# A nanobody against ribosome hibernation promoting factor

Our target is ribosome hibernation promoting factor: MKINLSGHHVEVNDSIKEHIEEKFSKIANHFPTLIALDVIISKEHHKHQVELTTTYEGGRISATGTDEVMYPAIASAAKKLDAALKHRKGQLKANLHTKPDPTTPEIAHEKVQEMNLA

Our starting nanobody is: DVQLVESGGGLVQPGGSLRLSCAASGFTSDFDEMSWFRQAPGKEREFIGAIVLRNGWTYYADSEKGRFTISRDNSKNTLYLQMNSLRPEDTAVYYCAAYSEDGDDLSDGDYYWGQGTLVTVSS

Folding the sequences together gives this model.
């Protein structure tokens, strides 16, 4: 899994990248199909914000952690990302086994009405 | 039990310098990151800066650039805050904090706080 790390008003270095790689190796073990993780660390007046974005099974998954100190903010974001990935995995398994073919034209009918109002 | 004890606070004149210490005891594993905070009367707690203990890398709140320096002794059990060019606005209780990662699950780590040491900057 490739990690793309950037800082917005925060200086980032190899030590932060190493910490993030170690932290997210556990997520990679649970989700070996993940190819890349985008990590943005930003700073507001009083807090660090860590924003994580990845693609899982064709869908975008994101999570955010916030703390006054950087390492706790990273830990919070990692916990939320793992939970979001586990939740999405559960949804995909349920949809694969239980969802009937969709045949409802109601959404298409609403769009046609909106276009006809022009 | 983990204890963090700050010391070195006191009365200092404007423009003066002061070095605070934070001694850690009762800890059986290394902390991952230690930090300094302060709280002035009637204000919210404010982050000052932190040190990553693995390699000694430091970073600071934007408002504190250039006057404050975080360091530790070589034994890694004492954290320092060197404060220079002190102003009356620096009057506050100063707190040491430490963070230790949970190694097994993707859960939040443990935060530890000291009791604080008072710094008063006044003529």
């Amino acid at each position: 899994m490739k990690i793309n790390l950037s800082g917005h008003h925060v200086e980032v270095n190899d030590s932060i990248k190493e910490h993030i790689e170690e932290k997210f190796s556990k997520i990679a073990n649970h989700f070996p199909t993940l190819i890349a993780l985008d990590v943005i660390i930003s700073k507001e007046h009083h807090k660090h914000q860590v924003e994580l974005t990845t693609t899982y099974e064709g869908g975008r998954i994101s999570a955010t952690g916030t703390d006054e100190v950087m390492y706790p903010a990273i830990a919070s974001a990692a916990k939320k990302l793992d939970a979001a990935l586990k939740h999405r995995k559960g949804q995909l398994k349920a949809n694969l086994h239980t969802k009937p073919d969709p045949t409802t034209p109601e959404i298409a009918h609403e769009k046609v009405q909106e276009m006809n109002l022009a | 039990d983990v204890q963090l004890v700050e010391s070195g606070g006191g009365l200092v004149q404007p423009g003066g310098s002061l070095r605070l210490s934070c001694a850690a005891s009762g800890f059986t594993s290394d902390f991952d990151e230690m930090s300094w905070f302060r709280q002035a009367p009637g204000k919210e707690r404010e982050f000052i800066g932190a040190i990553v203990l693995r390699n000694g890398w430091t970073y600071y709140a934007d408002s504190e650039k250039g006057r404050f320096t975080i360091s530790r002794d070589n034994s890694k059990n004492t954290l320092y805050l060197q404060m220079n060019s002190l102003r009356p606005e620096d009057t506050a209780v100063y707190y040491c904090a430490a963070y230790s990662e949970d190694g097994d699950d993707l859960s939040d780590g443990d935060y530890y706080w000291g009791q604080g040491t008072l710094v008063t900057v006044s003529s």

The site spans two target helices, one bearing E18, E22, K23 and K26, the other M70, Y71, P72 and K79, along with nearby strands and loops. Numbering is sequential along each chain and follows no antibody scheme. All the structures and shifts in binding here are computed predictions, not laboratory observations.

Each round alters the current lead, our best nanobody so far, and is judged against it.

## The helical face and the rim of the target's Y71

We begin with D to S at position 102 and L to I at position 106, a pair computed to be neutral. In CDR3, residue 102 only grazes the target's K26 either way. Isoleucine keeps leucine's contacts with target K26, I27 and D82 and adds A78, while binder Y111 loses its hydrogen bond to target D67. We keep the starting design.

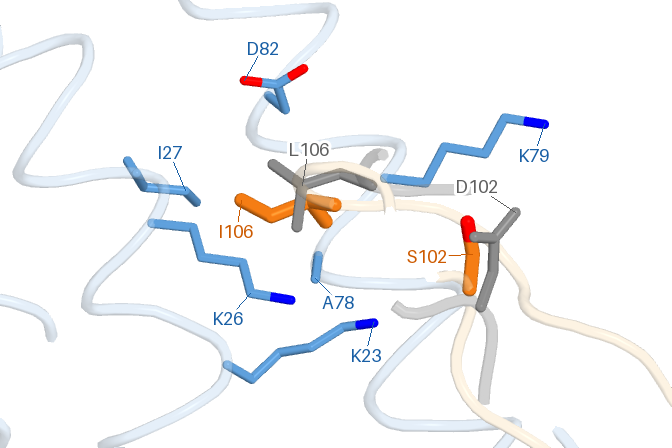
L to I at position 106 and D to S at position 102, with old side chains gray, new ones orange, and target residues including K26, I27 and D82 blue. Each close-up shows one of several predicted models, with close polar atoms joined by dashes; the discussion ignores those that don't recur across predictions.

Next, V to I at position 52 is computed to be favorable. This CDR2 residue still rests against the target's Y71 and, one carbon larger, now reaches its I16, plausibly filling a hydrophobic gap. Binder W57 also gains contact with target E11. This becomes the current lead.

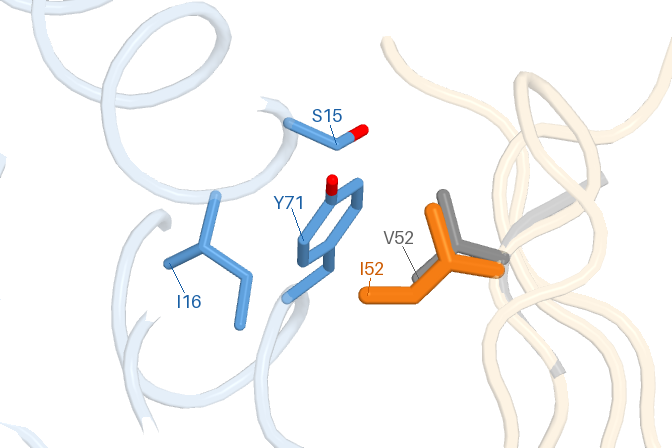
V to I at position 52, beside target S15, I16 and Y71.

D to G at position 32, in CDR1, is computed to be unfavorable. Aspartate lies against the target's Y71, which glycine hardly reaches. Elsewhere, binder Y99 gains target A75 and binder E101 loses target H19. Lost packing or a looser loop may be the cost, and we drop the change.

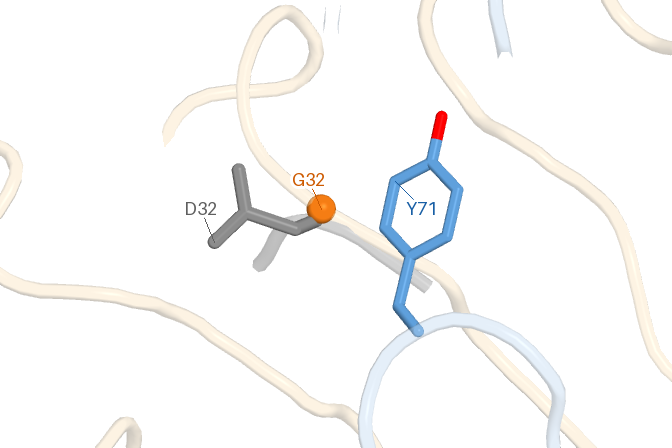
D to G at position 32, beside target Y71.

Now take D to R at position 32 with N to G at position 55: together they are computed to be favorable. Arginine preserves the contact with target Y71, and residue 55 in CDR2 only skims the target before and after. Binder R54 and Y60 gain backbone hydrogen bonds to target S15 and K43, respectively. We cannot divide the credit, and both changes enter the current lead.

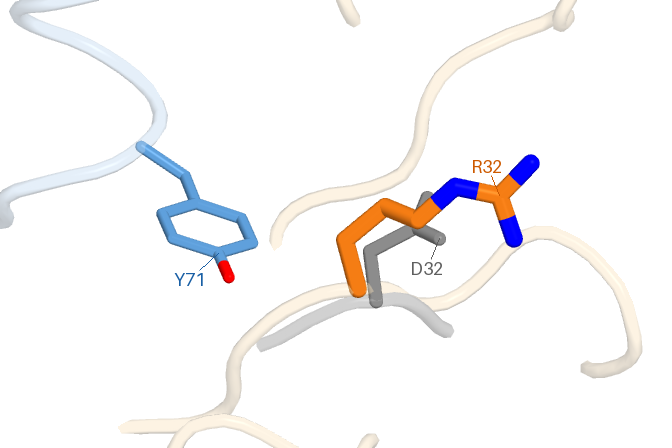
D to R at position 32, beside target Y71.

## The acidic patch facing CDR2

R to S at position 54 is computed to be neutral. Serine gives up salt bridges to the target's E18 and E22 and the backbone hydrogen bond to its S15. Exposed charge pairs often yield little because water competes for them, which may apply here. Arginine stays.

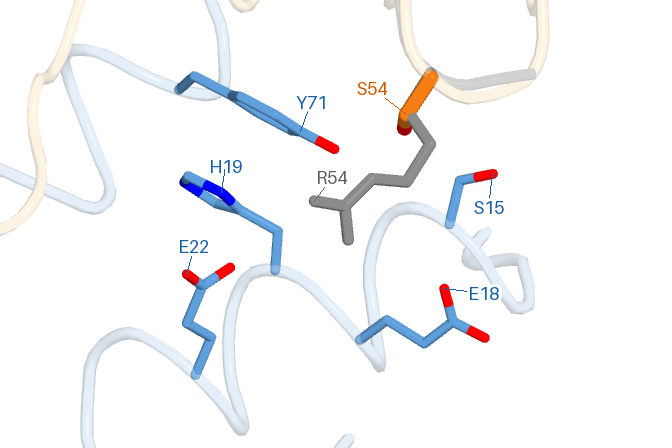
R to S at position 54, near target S15, E18 and E22.

For R to K at position 54, the computed effect is again neutral. Lysine holds on to target S15 and E18 but loses E22, further suggesting that these bridges matter little. The current lead stands.

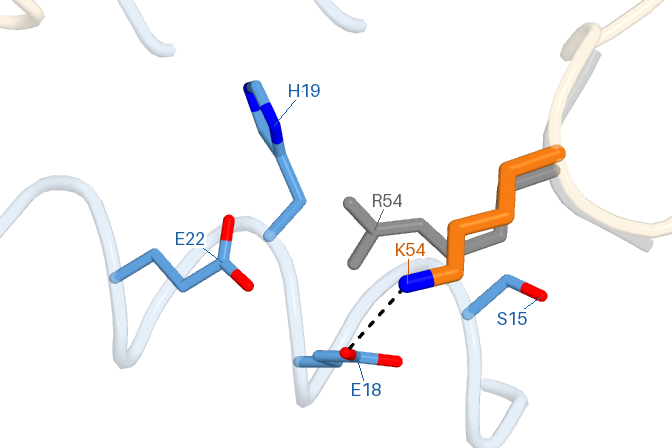
R to K at position 54, near target S15, E18 and E22.

## Around the target's V69 to P72

R to H at position 32 is computed to be unfavorable, so we leave it behind. Histidine still meets the target's Y71 and even adds H19, so the contacts alone do not explain this. Arginine's charge or flexibility may be what is missed.

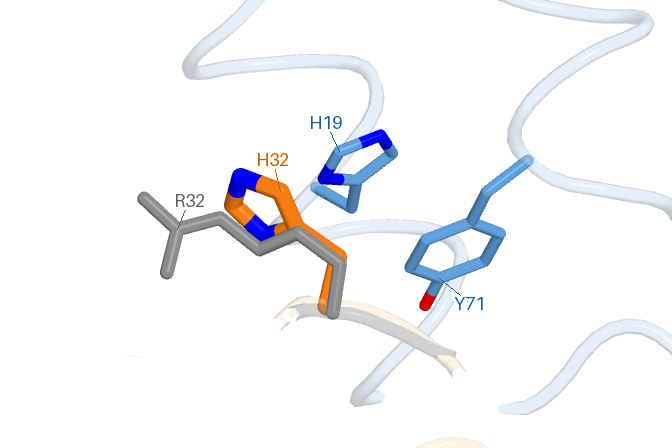
R to H at position 32, with target H19 and Y71.

Next door in CDR1, E to F at position 33 is computed to be strongly unfavorable. The ring touches target V69, Y71 and now P72, but cannot accept glutamate's hydrogen bond from the Y71 backbone. Binder I52 also loses target I16, and binder R54 and Y59 lose their hydrogen bonds to target S15 and M70, as though the bulk dislodges CDR2. We keep glutamate.

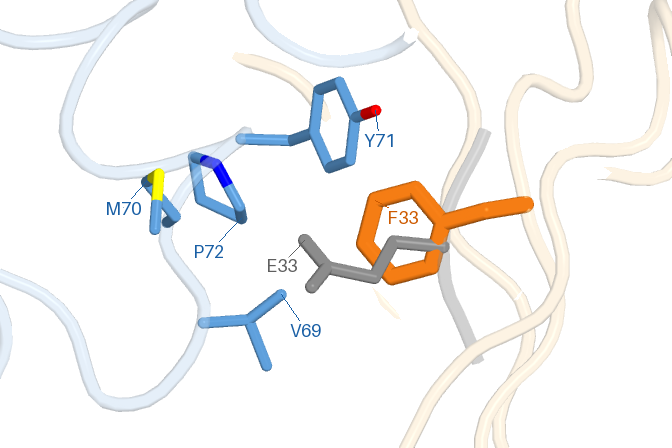
E to F at position 33, with target V69, Y71 and P72.

Combining R to Y at position 32 with D to E at position 102 is computed to be strongly unfavorable. Like histidine, tyrosine contacts the target's H19 and Y71, while residue 102 loses its faint touch on target K26. A ring may suit position 32 poorly, though this round cannot separate the changes. Neither is kept.

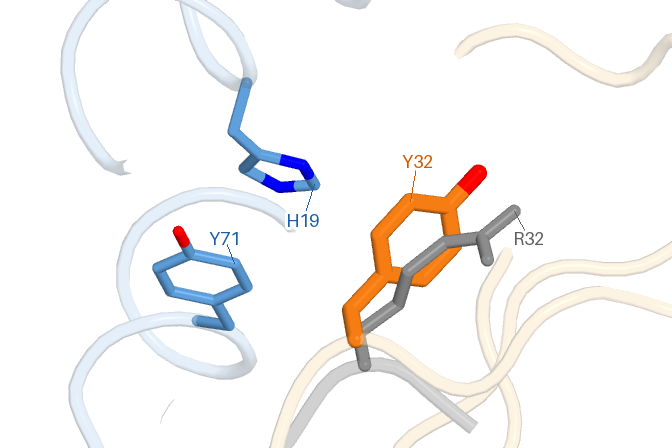
R to Y at position 32, with target H19 and Y71.

In CDR3, Y to M at position 99 plus D to E at position 104 is computed to be highly unfavorable. Beforehand, Y99 sits against the target's Y71 and P72, and D104 just brushes its K26. The variant cannot be placed reliably, so its contacts are unknown, and blaming the lost ring is only a guess. We discard the pair.

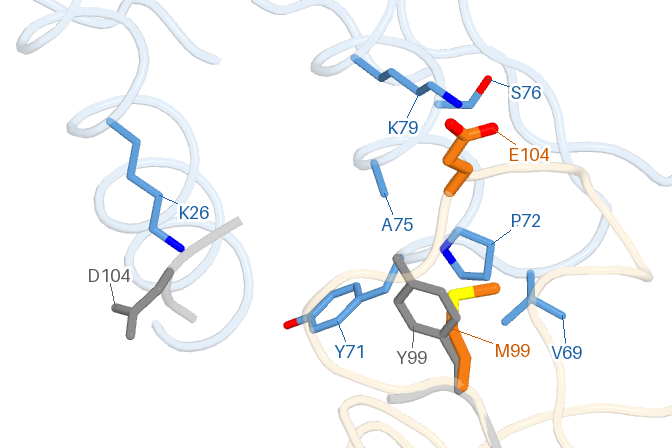
Y to M at position 99 and D to E at position 104, overlaid on the current lead's pose near target K26, Y71 and P72.

Y to F at position 59 and Y to S at position 111 are together computed to be strongly unfavorable. Without its hydroxyl, residue 59 in CDR2 loses the hydrogen bond to the target's M70 backbone, and it no longer meets target H48. In CDR3, serine loses the bond to target D67 and scarcely reaches P72. Binder F47 shifts from target E68 and V69 to H48, and binder I52 leaves target I16. Either change could be responsible, and both tyrosines stay.

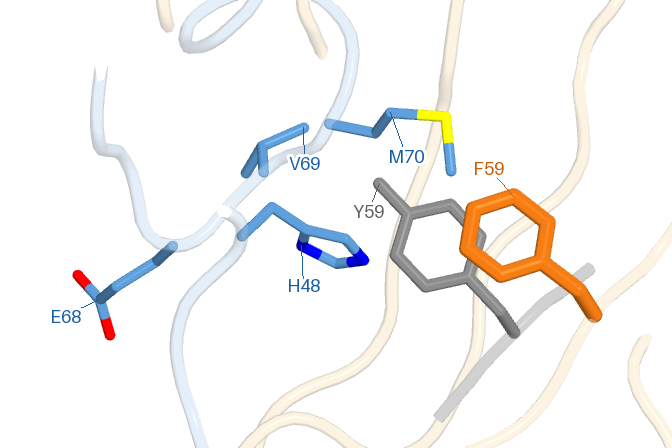
Y to F at position 59, near target H48, V69 and M70.

## The lysines facing CDR3

D to Q at position 108 is computed to be neutral. Uncharged glutamine gives up the salt bridge to target K79, and binder Y111 loses its bond to target D67. Neither link seems essential, but the current lead stays.

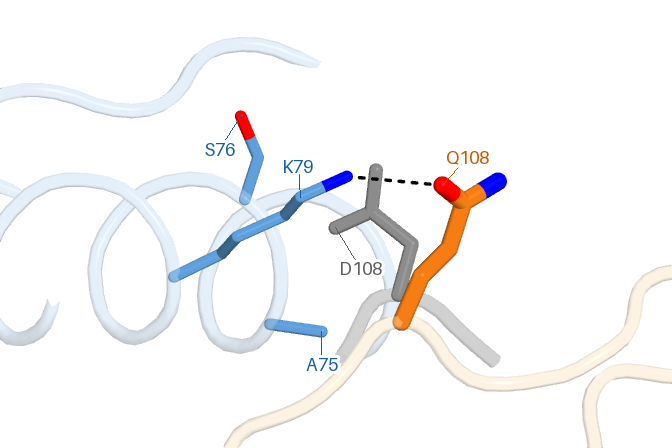
D to Q at position 108, near target A75, S76 and K79.

With E to D at position 101, the computed result is also neutral. The shorter acid still pairs with the target's K23, so length seems negotiable. New contacts elsewhere, including a backbone hydrogen bond from binder S107 to that lysine, come with loss of binder Y111's bond to target D67. We retain glutamate.

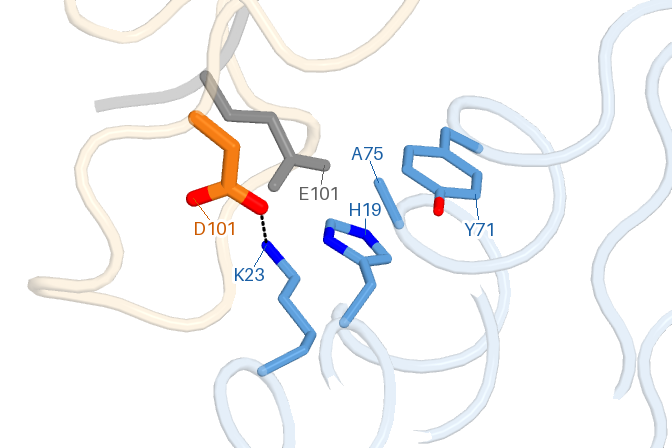
E to D at position 101, near target H19 and K23.

L to P at position 106 is computed to make little difference. Proline keeps target K26, I27 and D82, adding H30 and a backbone hydrogen bond to K23. Binder Y99 and E101 gain contacts, while the links to target K79 and D67 disappear. Gains and losses may cancel, and leucine remains.

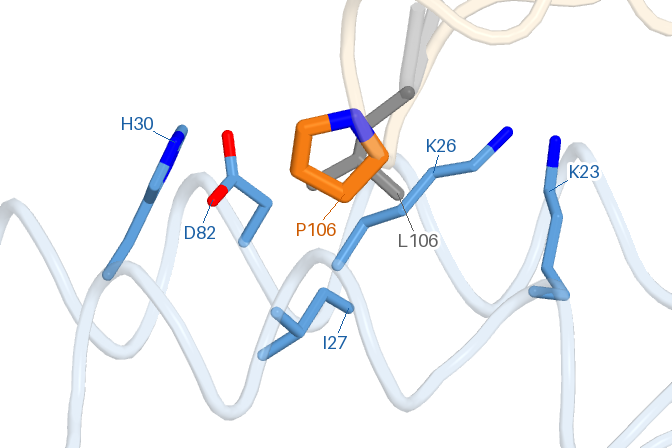
L to P at position 106, among target K23, K26, I27, H30 and D82.

## The target's Y71 and its acidic flanks

E to L at position 33 is computed to be strongly unfavorable, and we reject it. Leucine still lies against target V69 and Y71 but loses the hydrogen bond to the Y71 backbone, while binder D104 gains a backbone bond to target K26. Since both leucine and phenylalanine fare badly, the likely problem is covering a polar backbone group without giving it a partner.

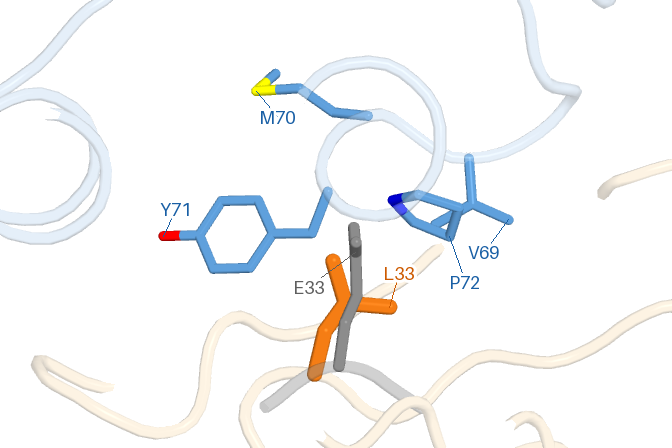
E to L at position 33, with target V69, M70 and Y71.

R to K at position 32 alongside R to F at position 54 is computed to be neutral. Lysine maintains contact with target Y71. Phenylalanine forfeits the salt bridges but leans on target S15 and E18 and keeps the backbone hydrogen bond, which needs no particular side chain. Neither change is carried forward.

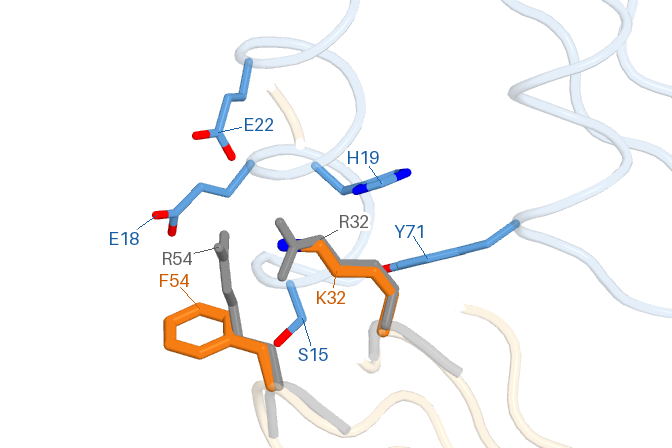
R to F at position 54 and R to K at position 32, near target S15, E18, E22 and Y71.

Y to R at position 111 is computed to be favorable. This CDR3 residue still rests on the target's P72, and its hydrogen bond to target D67 becomes a salt bridge. Tyrosine's bond vanishes in several neutral rounds, so a charged partner may hold that aspartate better. We adopt the change.

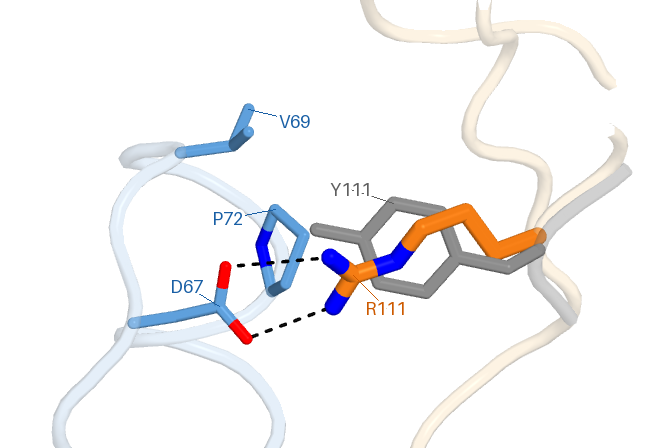
Y to R at position 111, beside target D67, V69 and P72.

## The interface as a whole

The best design carries D to R at position 32, V to I at position 52, N to G at position 55 and Y to R at position 111. Relative to the start, it is computed to be strongly favorable, with a confidently predicted interface.

Its sequence is: DVQLVESGGGLVQPGGSLRLSCAASGFTSDFREMSWFRQAPGKEREFIGAIILRGGWTYYADSEKGRFTISRDNSKNTLYLQMNSLRPEDTAVYYCAAYSEDGDDLSDGDRYWGQGTLVTVSS

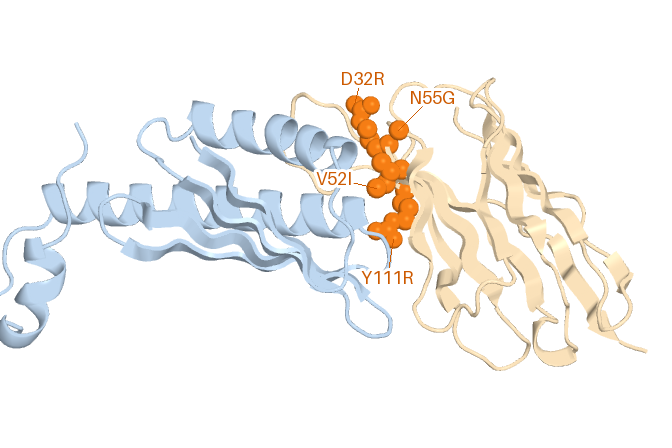
The whole final complex, with the target pale blue, the binder pale orange and side chains that differ from the start as orange spheres.

So what does this target want? The predictions favor a binder that surrounds the target's V69 to P72 and satisfies its backbone. That means glutamate at binder position 33, isoleucine at 52, and arginine at 111 facing target D67. They also favor a long, flexible, positive side chain at 32 and, on the evidence of paired changes only, tyrosines at 59 and 99. Glycine at 55 is never tested alone.

Binder positions 54, 101, 106 and 108 tolerate the substitutions tried, even some that remove salt bridges. What the predictions warn against is glycine or a ring at position 32 and, most clearly, a hydrophobic side chain at position 33.